Interviewer: The target is a DUF4325 domain-containing protein from Cyanophyceae.

Target sequence: MATYIKVYDLCGANCIAAKHATQLYEQIYPILKSGKEVELDFAGTYRFLSIFFNIAIGQLFRDIPAEAIARSLKFTNLDELGQRVNAQVIESAKLYYADENYRKAVDSVMSEQFSYA

Starting minibinder: SRRETWMLVYRILKAVEEELGDEDAARETNAFLEQIQILPLSEERIMDEGEEMTEYLYEEHEKKMAAAQ

A model of the two together, with the target as the first chain:
């Protein structure tokens, strides 16, 4: 049974603010990490910045396999602009975190030197 | 260049942040600037997203001022 989240109820028409993106990430990460499905419904939204998608969605690729995300995370009612922004963010996240995962498997010491902002 | 475009957006958003003078605007501005520096956005997209962020910050400030009535 998929968890359903209406994005408009979280952030209104504007998928922009980092605070809303963080809230969305925090809601969906444990569900997706456990292997359960999430549907994100974007009905009523019409302004989309890359920051929103990178924080809410791109971050998932840090420690959830891309194939699992593709199977379990669904986007509905996202208009053409939102789809393009989201797709670009997802592609960038896949590339970025693939290297990070490889390095963590080989040498775990490096992660202590850098905290994210 | 992409770096020059980012620096222009940075200066604009920092000026907006100072004008609005609230912690929410400052936090959102810093998060936005960090993310567009990392993301592989074209110069055009950096400018477009910077303009939308500016509009958003003013809109949210106006809502905040109206709610404080």
């Amino acid at each position: 049974m998929a968890t359903y989240i209406k994005v408009y109820d979280l952030c209104g028409a504007n998928c922009i603010a980092a605070k809303h993106a963080t809230q969305l990430y925090e809601q969906i990460y444990p569900i997706l990490k456990s292997g359960k499905e999430v549907e994100l419904d974007f009905a009523g939204t019409y302004r989309f910045l890359s920051i929103f998608f990178n924080i809410a969605i791109g971050q998932l690729f840090r420690d959830i396999p891309a194939e699992a995300i593709a199977r379990s995370l669904k986007f509905t009612n996202l208009d053409e602009l939102g789809q393009r922004v989201n797709a670009q963010v997802i592609e960038s996240a896949k590339l970025y975190y693939a290297d990070e995962n490889y390095r963590k498997a080989v040498d775990s010491v490096m992660s202590e030197q850098f905290s994210y902002a | 260049s992409r770096r020059e475009t980012w620096m222009l957006v940075y200066r604009i958003l920092k000026a907006v942040e100072e004008e609005l003078g609230d912690e929410d605007a400052a936090r959102e501005t810093n998060a936005f600037l960090e993310q567009i520096q990392i993301l592989p956005l074209s110069e055009e997209r950096i400018m477009d997203e910077g303009e939308e962020m500016t509009e958003y910050l003013y809109e949210e400030h106006e809502k905040k001022m109206a709610a404080a009535q």

All structures and binding effects here are computed estimates that only experiments could confirm.

The first design is L39→V/E49→L/E59→Q. Binder loop residue L39 touches target S50 and N54. On helix 3, E49 contacts target L49 and hydrogen-bonds to target S50, while E59 forms a salt bridge with target R47. How does it compare with the starting baseline?

Designer: Far behind in predicted binding, with no reliable pose. Leucine cannot make E49's hydrogen bonds and glutamine lacks E59's charge, but the three effects cannot be separated.

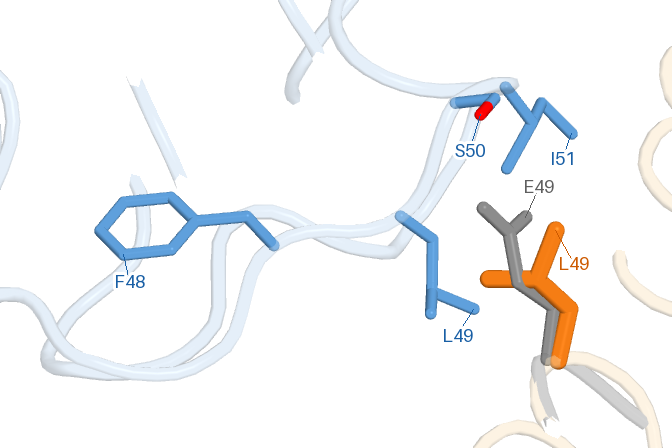
E49→L overlaid on the baseline pose near target L49 and S50, with the old side chain gray, the new one orange and the target blue. Each close-up shows one of several predicted models, with close polar atoms joined by dashes; the text counts only contacts that most of the models share.

Interviewer: L39→N/L41→I/E59→A changes the same L39 and E59, plus loop residue L41, which grazes target S50. Does it stick better?

Designer: No, predicted binding is much worse. The pose shifts and the E59 salt bridge goes. N39 hydrogen-bonds to target N54 and binder I38 reaches target Y96, but binder F32 leaves target L49 and binder E52 leaves target R47. The losses apparently outweigh the gains.

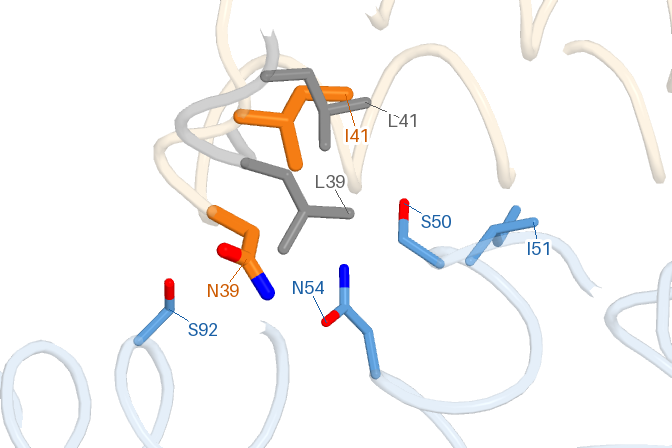
L39→N/L41→I beside target S50, N54 and S92.

Interviewer: Consider E28→Q/E34→I/E52→D. On helix 2, E28 rests on target A17 and A18 and hydrogen-bonds to the target backbone at A18 and K19; E34 has no stable contact. E52, on helix 3, touches target R47 and L49. Is the complex more or less stable?

Designer: Much less stable in the prediction, with no dependable placement. Neutralizing E28 or shortening E52 could each contribute.

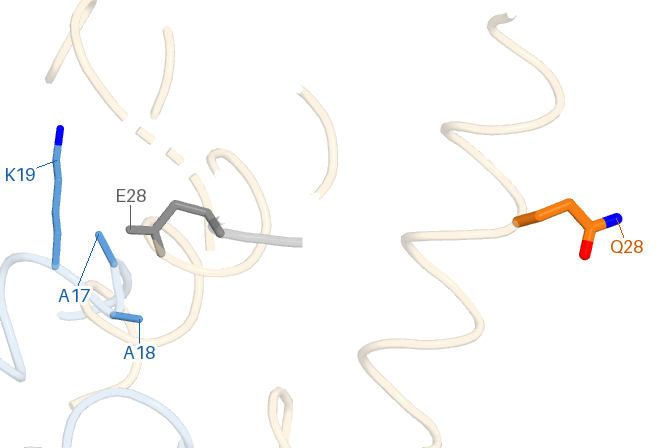
E28→Q overlaid on the baseline pose at target A17, A18 and K19.

Interviewer: Y58→K replaces a helix 3 residue with no steady target contact. Should it bind worse?

Designer: No, it is predicted to bind better, and it becomes the baseline. K58 stays off the target too, but binder P40 gains a backbone hydrogen bond to target Q88. Any benefit seems indirect, perhaps because lysine suits the binder's acidic helix.

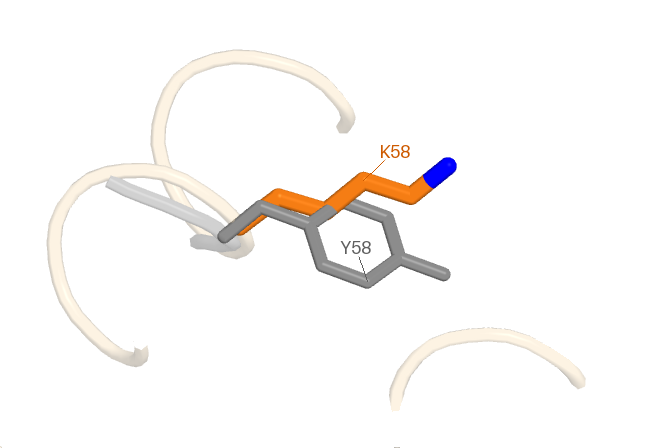
Y58→K, with no target residue close enough to draw.

Interviewer: In E28→W/Q35→N/E59→W, E28 holds the target backbone, Q35 on helix 2 touches target I51 and hydrogen-bonds to target N54, and E59 pairs with target R47. Is binding strengthened, weakened or preserved?

Designer: Greatly weakened, by this estimate, and the pose is uncertain. Tryptophan cannot accept hydrogen bonds as glutamate does, and asparagine has less reach than glutamine; any of these might matter.

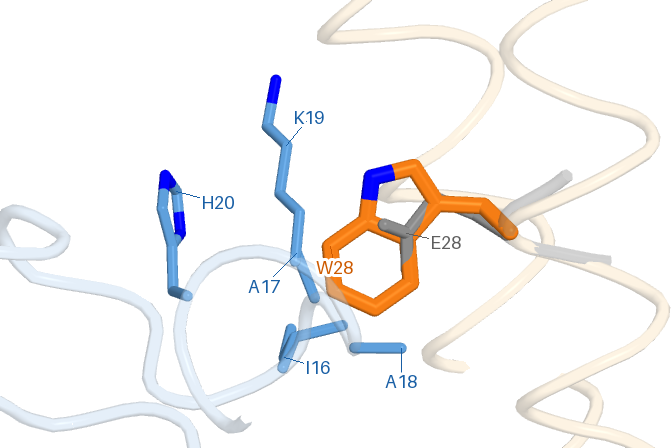
E28→W overlaid on the baseline pose beside target I16 through H20.

Interviewer: T54→I changes a helix 3 position with no regular target contact. Does binding go down?

Designer: Yes, sharply, in the model. I54 makes no contact either. Binder I38 meets target Y96, but F32 loses target L49 and P40 loses its bond to target Q88. The larger side chain may disturb the binder's own packing.

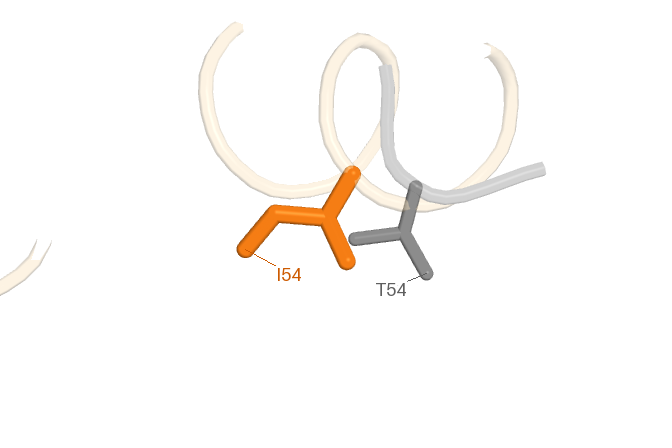
T54→I, with no target residue in range.

Interviewer: E55, on helix 3, only brushes target R47. How does E55→K stack up?

Designer: Well behind, as predicted. K55 still brushes that arginine, while binder F32 and M53 lose target L49 and the P40 hydrogen bond disappears. Repulsion between positive charges is a plausible cause.

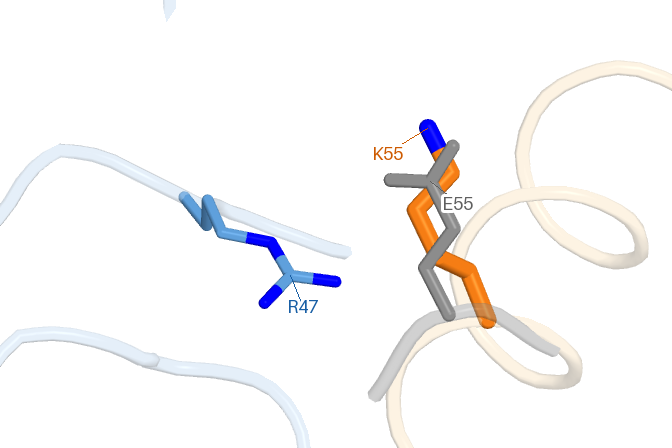
E55→K near target R47.

Interviewer: E59→Y on its own replaces a salt-bridge partner of target R47. Does it improve binding?

Designer: No, computed binding is far worse, without a trustworthy pose. This isolates position 59 and suggests that its negative charge helps anchor the binder.

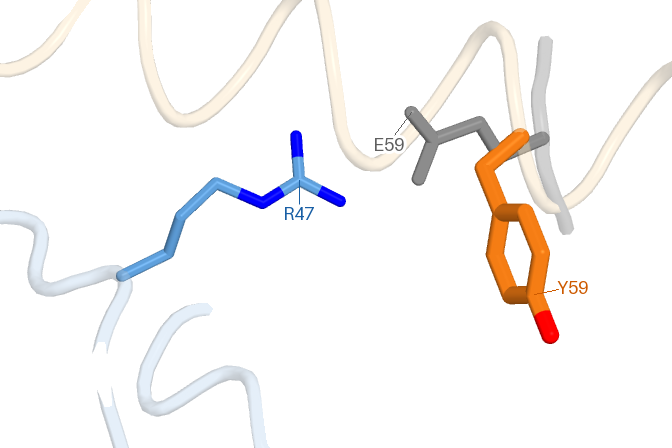
E59→Y overlaid on the baseline pose beside target R47.

Interviewer: E28→Q/F32→M/E49→Q changes the glutamates bonded to target A18, K19 and S50, plus F32 on helix 2, which lies against target L49 and I51. What happens to stability?

Designer: It is expected to fall steeply, and no convincing pose emerges. Glutamine keeps glutamate's length but accepts hydrogen bonds less strongly, and methionine lacks the flat ring. No single mutation can be blamed.

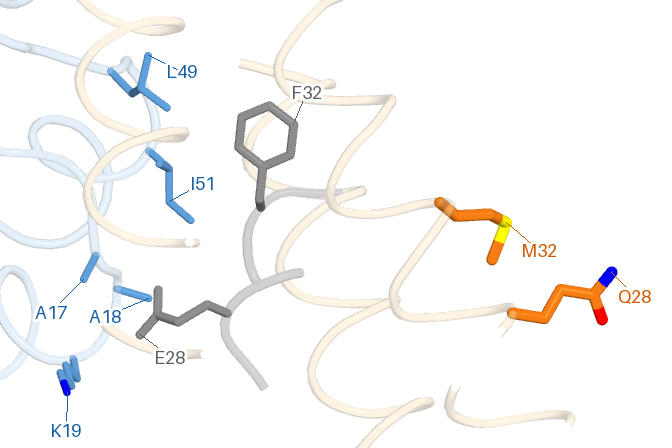
E28→Q/F32→M overlaid on the baseline pose near target A17, A18, K19, L49 and I51.

Interviewer: A26, on helix 2, has no lasting target contact. Should A26→R bind worse than the baseline?

Designer: Yes, the prediction is worse. R26 does not engage the target either, so the contacts offer no explanation.

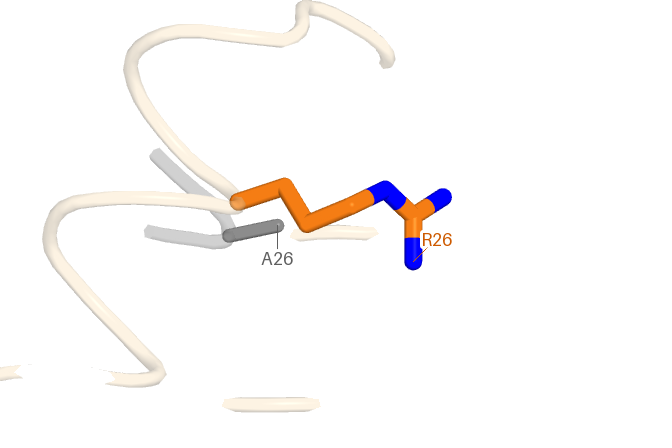
A26→R, with no target residue near enough to show.

Interviewer: R45, on helix 3, lightly touches target S50 and V85. What is your estimate for R45→Q?

Designer: Much weaker predicted binding, with no reliable pose. Such faint contacts do not account for so large a drop.

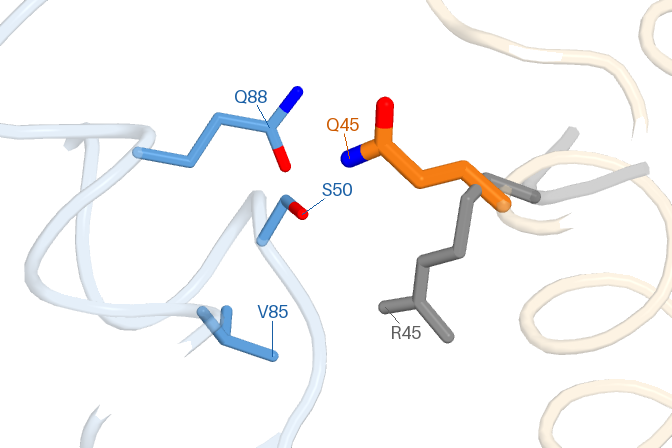
R45→Q overlaid on the baseline pose near target S50, V85 and Q88.

Interviewer: Take E28→I/M53→L/Y56→V. E28 bonds to the target backbone; on helix 3, M53 touches target L49 and Y56 covers target N14, I16 and A17. Does binding drop?

Designer: Yes, heavily by the calculation, and the placement is doubtful. Isoleucine cannot make E28's bonds and valine covers less surface than tyrosine, though neither change is isolated.

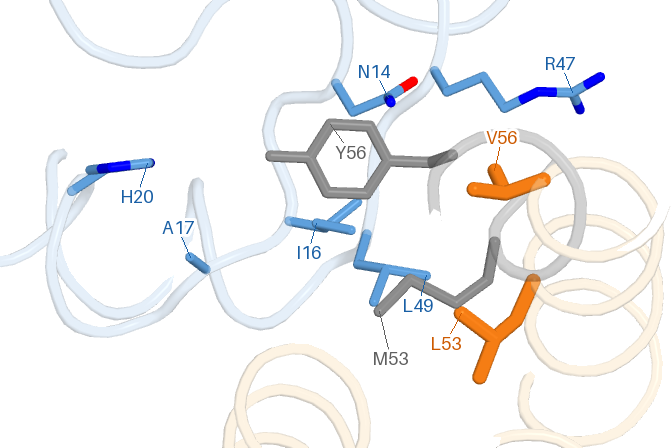
Y56→V/M53→L near target N14, I16, A17 and L49.

Interviewer: In T29→I/R45→Q/M53→L, T29 on helix 2 has no steady contact, R45 skims target S50 and V85, and M53 meets target L49. Where does it stand?

Designer: Ahead in predicted binding, so it becomes the baseline, retaining K58. Q45 hydrogen-bonds to target Q88, L53 keeps the contact with target L49, and binder L41 settles against target S50. I29 stays off the target. R45→Q fared badly alone, so its effect seems to depend on its companions, and the credit belongs to the combination.

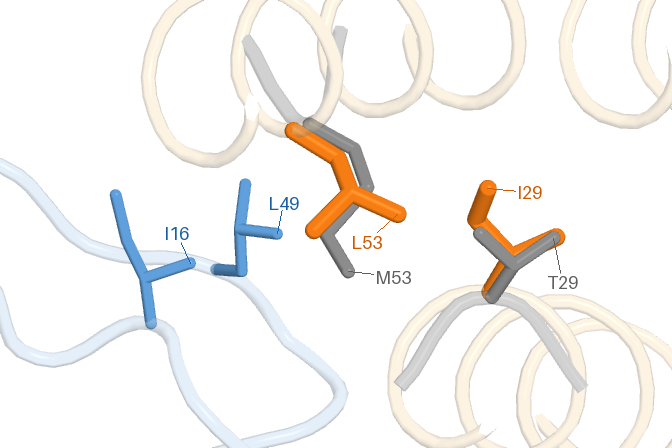
M53→L/T29→I near target I16 and L49, with the previous binder overlaid on the new pose.

Interviewer: E28→Q/E49→F/E59→Q replaces glutamates that engage the target's A18 and K19 backbone, S50 and R47, respectively. Does it stick better?

Designer: No, modelled binding is far worse and the pose is unresolved. Removing these carboxylates together probably undermines polar anchors across the interface.

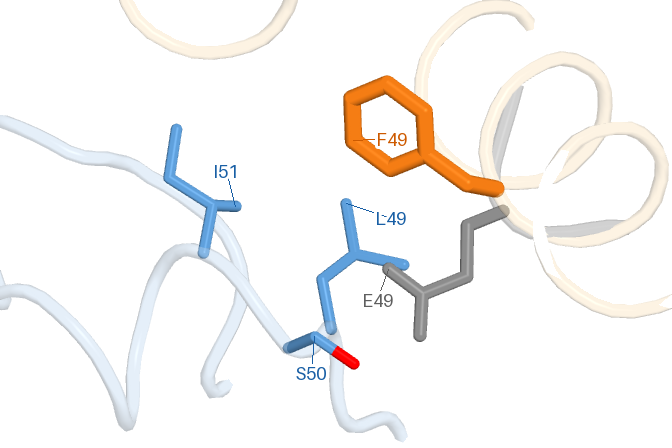
E49→F overlaid on the baseline pose beside target L49, S50 and I51.

Interviewer: Loop residue L41 now rests on target S50. Would L41→Y make the complex more or less stable?

Designer: Less stable, the model says. Y41 hydrogen-bonds to target N54, but binder F32, Q35 and L39 lose their packing against target L49, I55 and S50, respectively. The ring may crowd its neighbors out of position.

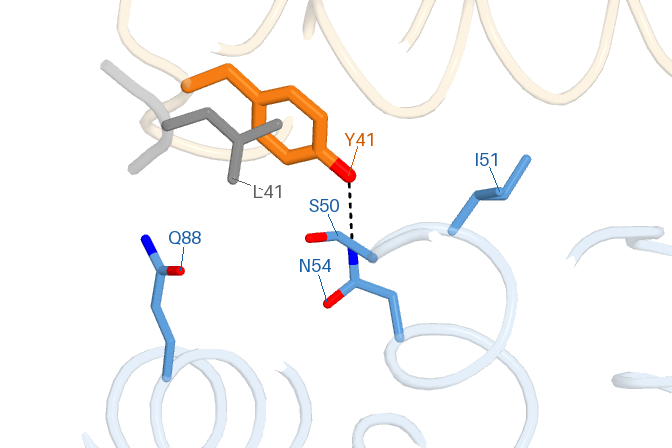
L41→Y among target S50, I51, N54 and Q88.

Interviewer: A26→R goes into the current baseline, again at a position without target contacts. Should it bind worse?

Designer: No, about the same in this prediction, and it is not carried forward. R26 still makes no contact, and binder E52 loses a salt bridge with target R47. The contacts don't explain why the two backgrounds respond differently.

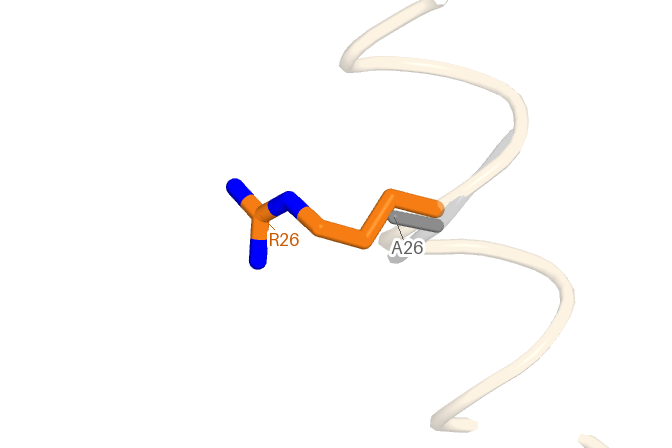
A26→R, with no target residue in drawing range.

Interviewer: L39 lies against target S50 and N54. Does L39→N alone strengthen, weaken or preserve binding?

Designer: It weakens it, by this estimate. N39 merely skims target S50, N54 and S92, while binder F32 loses target L49 and L41 loses target S50. Leucine's nonpolar bulk probably seats the loop, even against polar residues.

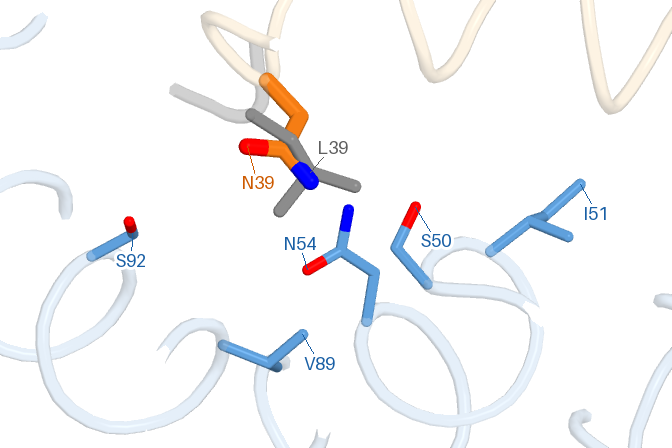
L39→N near target S50, N54 and S92.

Interviewer: W6, on helix 1, has no consistent target contact. Does binding go down with W6→F?

Designer: No, predicted binding stays level, and the baseline keeps W6. F6 makes no steady contact either, so the smaller aromatic seems tolerated.

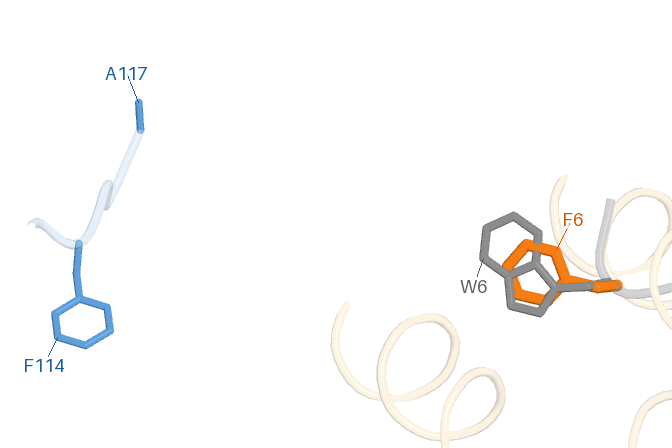
W6→F with target F114 and A117.

Interviewer: In E28→D/Q35→E/E59→R, E28 grips target A17, A18 and K19, Q35 contacts target I51, N54 and I55, and E59 pairs with target R47. How does it compare?

Designer: Far behind in the prediction. D28 keeps target A17 and the A18 backbone bond but loses the K19 bond. E35 keeps target I51 and N54 but loses I55. R59 forfeits the salt bridge and only grazes target N14. Shorter reach and reversed charge may both contribute.

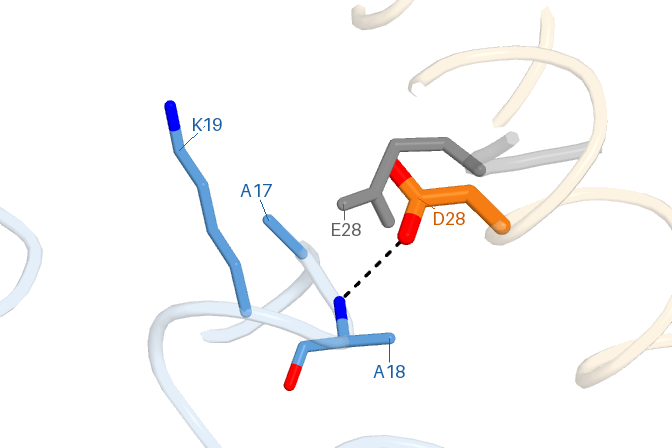
E28→D at target A17, A18 and K19.

Interviewer: Which design is best overall?

Designer: The one carrying T29→I/R45→Q/M53→L/Y58→K. It is predicted to bind far better than the start, with a confidently modelled interface.

Its sequence: SRRETWMLVYRILKAVEEELGDEDAAREINAFLEQIQILPLSEEQIMDEGEELTEYLKEEHEKKMAAAQ

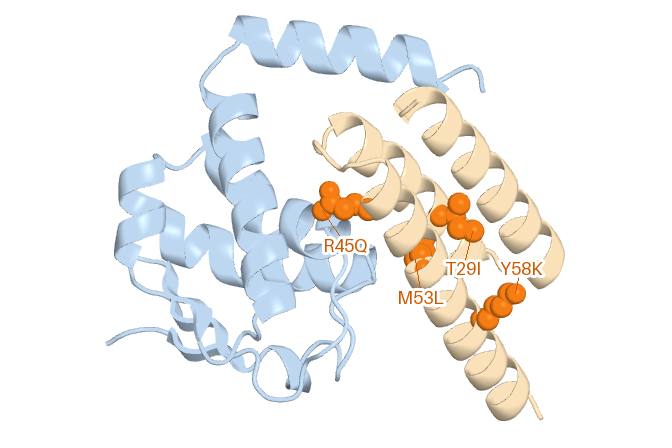
The final complex, with the target pale blue, the binder pale orange and side chains that differ from the start as orange spheres.

Interviewer: What does this target want from a binder?

Designer: The predictions favor acidic side chains around target R47, where binder E52, E55 and E59 all form salt bridges in the final model. They also favor glutamate at binder 28 for the target's A18 and K19 backbone, and at binder 49 for target S50, though those two only change alongside other mutations.

For packing, the favored design puts binder F32 against target L49 and I51, binder L53 against target L49, and binder Y56 across target N14, I16 and A17. Its loop sets L39 and L41 against target S50, with P40 contacting target Q88 and S92. Binder glutamines 35 and 45 hydrogen-bond to target N54 and Q88, respectively, though Q45 is favored only together with I29 and L53.

The predictions argue against removing those acids, placing lysine near target R47, or trading the loop leucines for asparagine at 39 or tyrosine at 41. Positions off the interface also need care: they favor lysine at binder 58 and disfavor isoleucine at binder 54.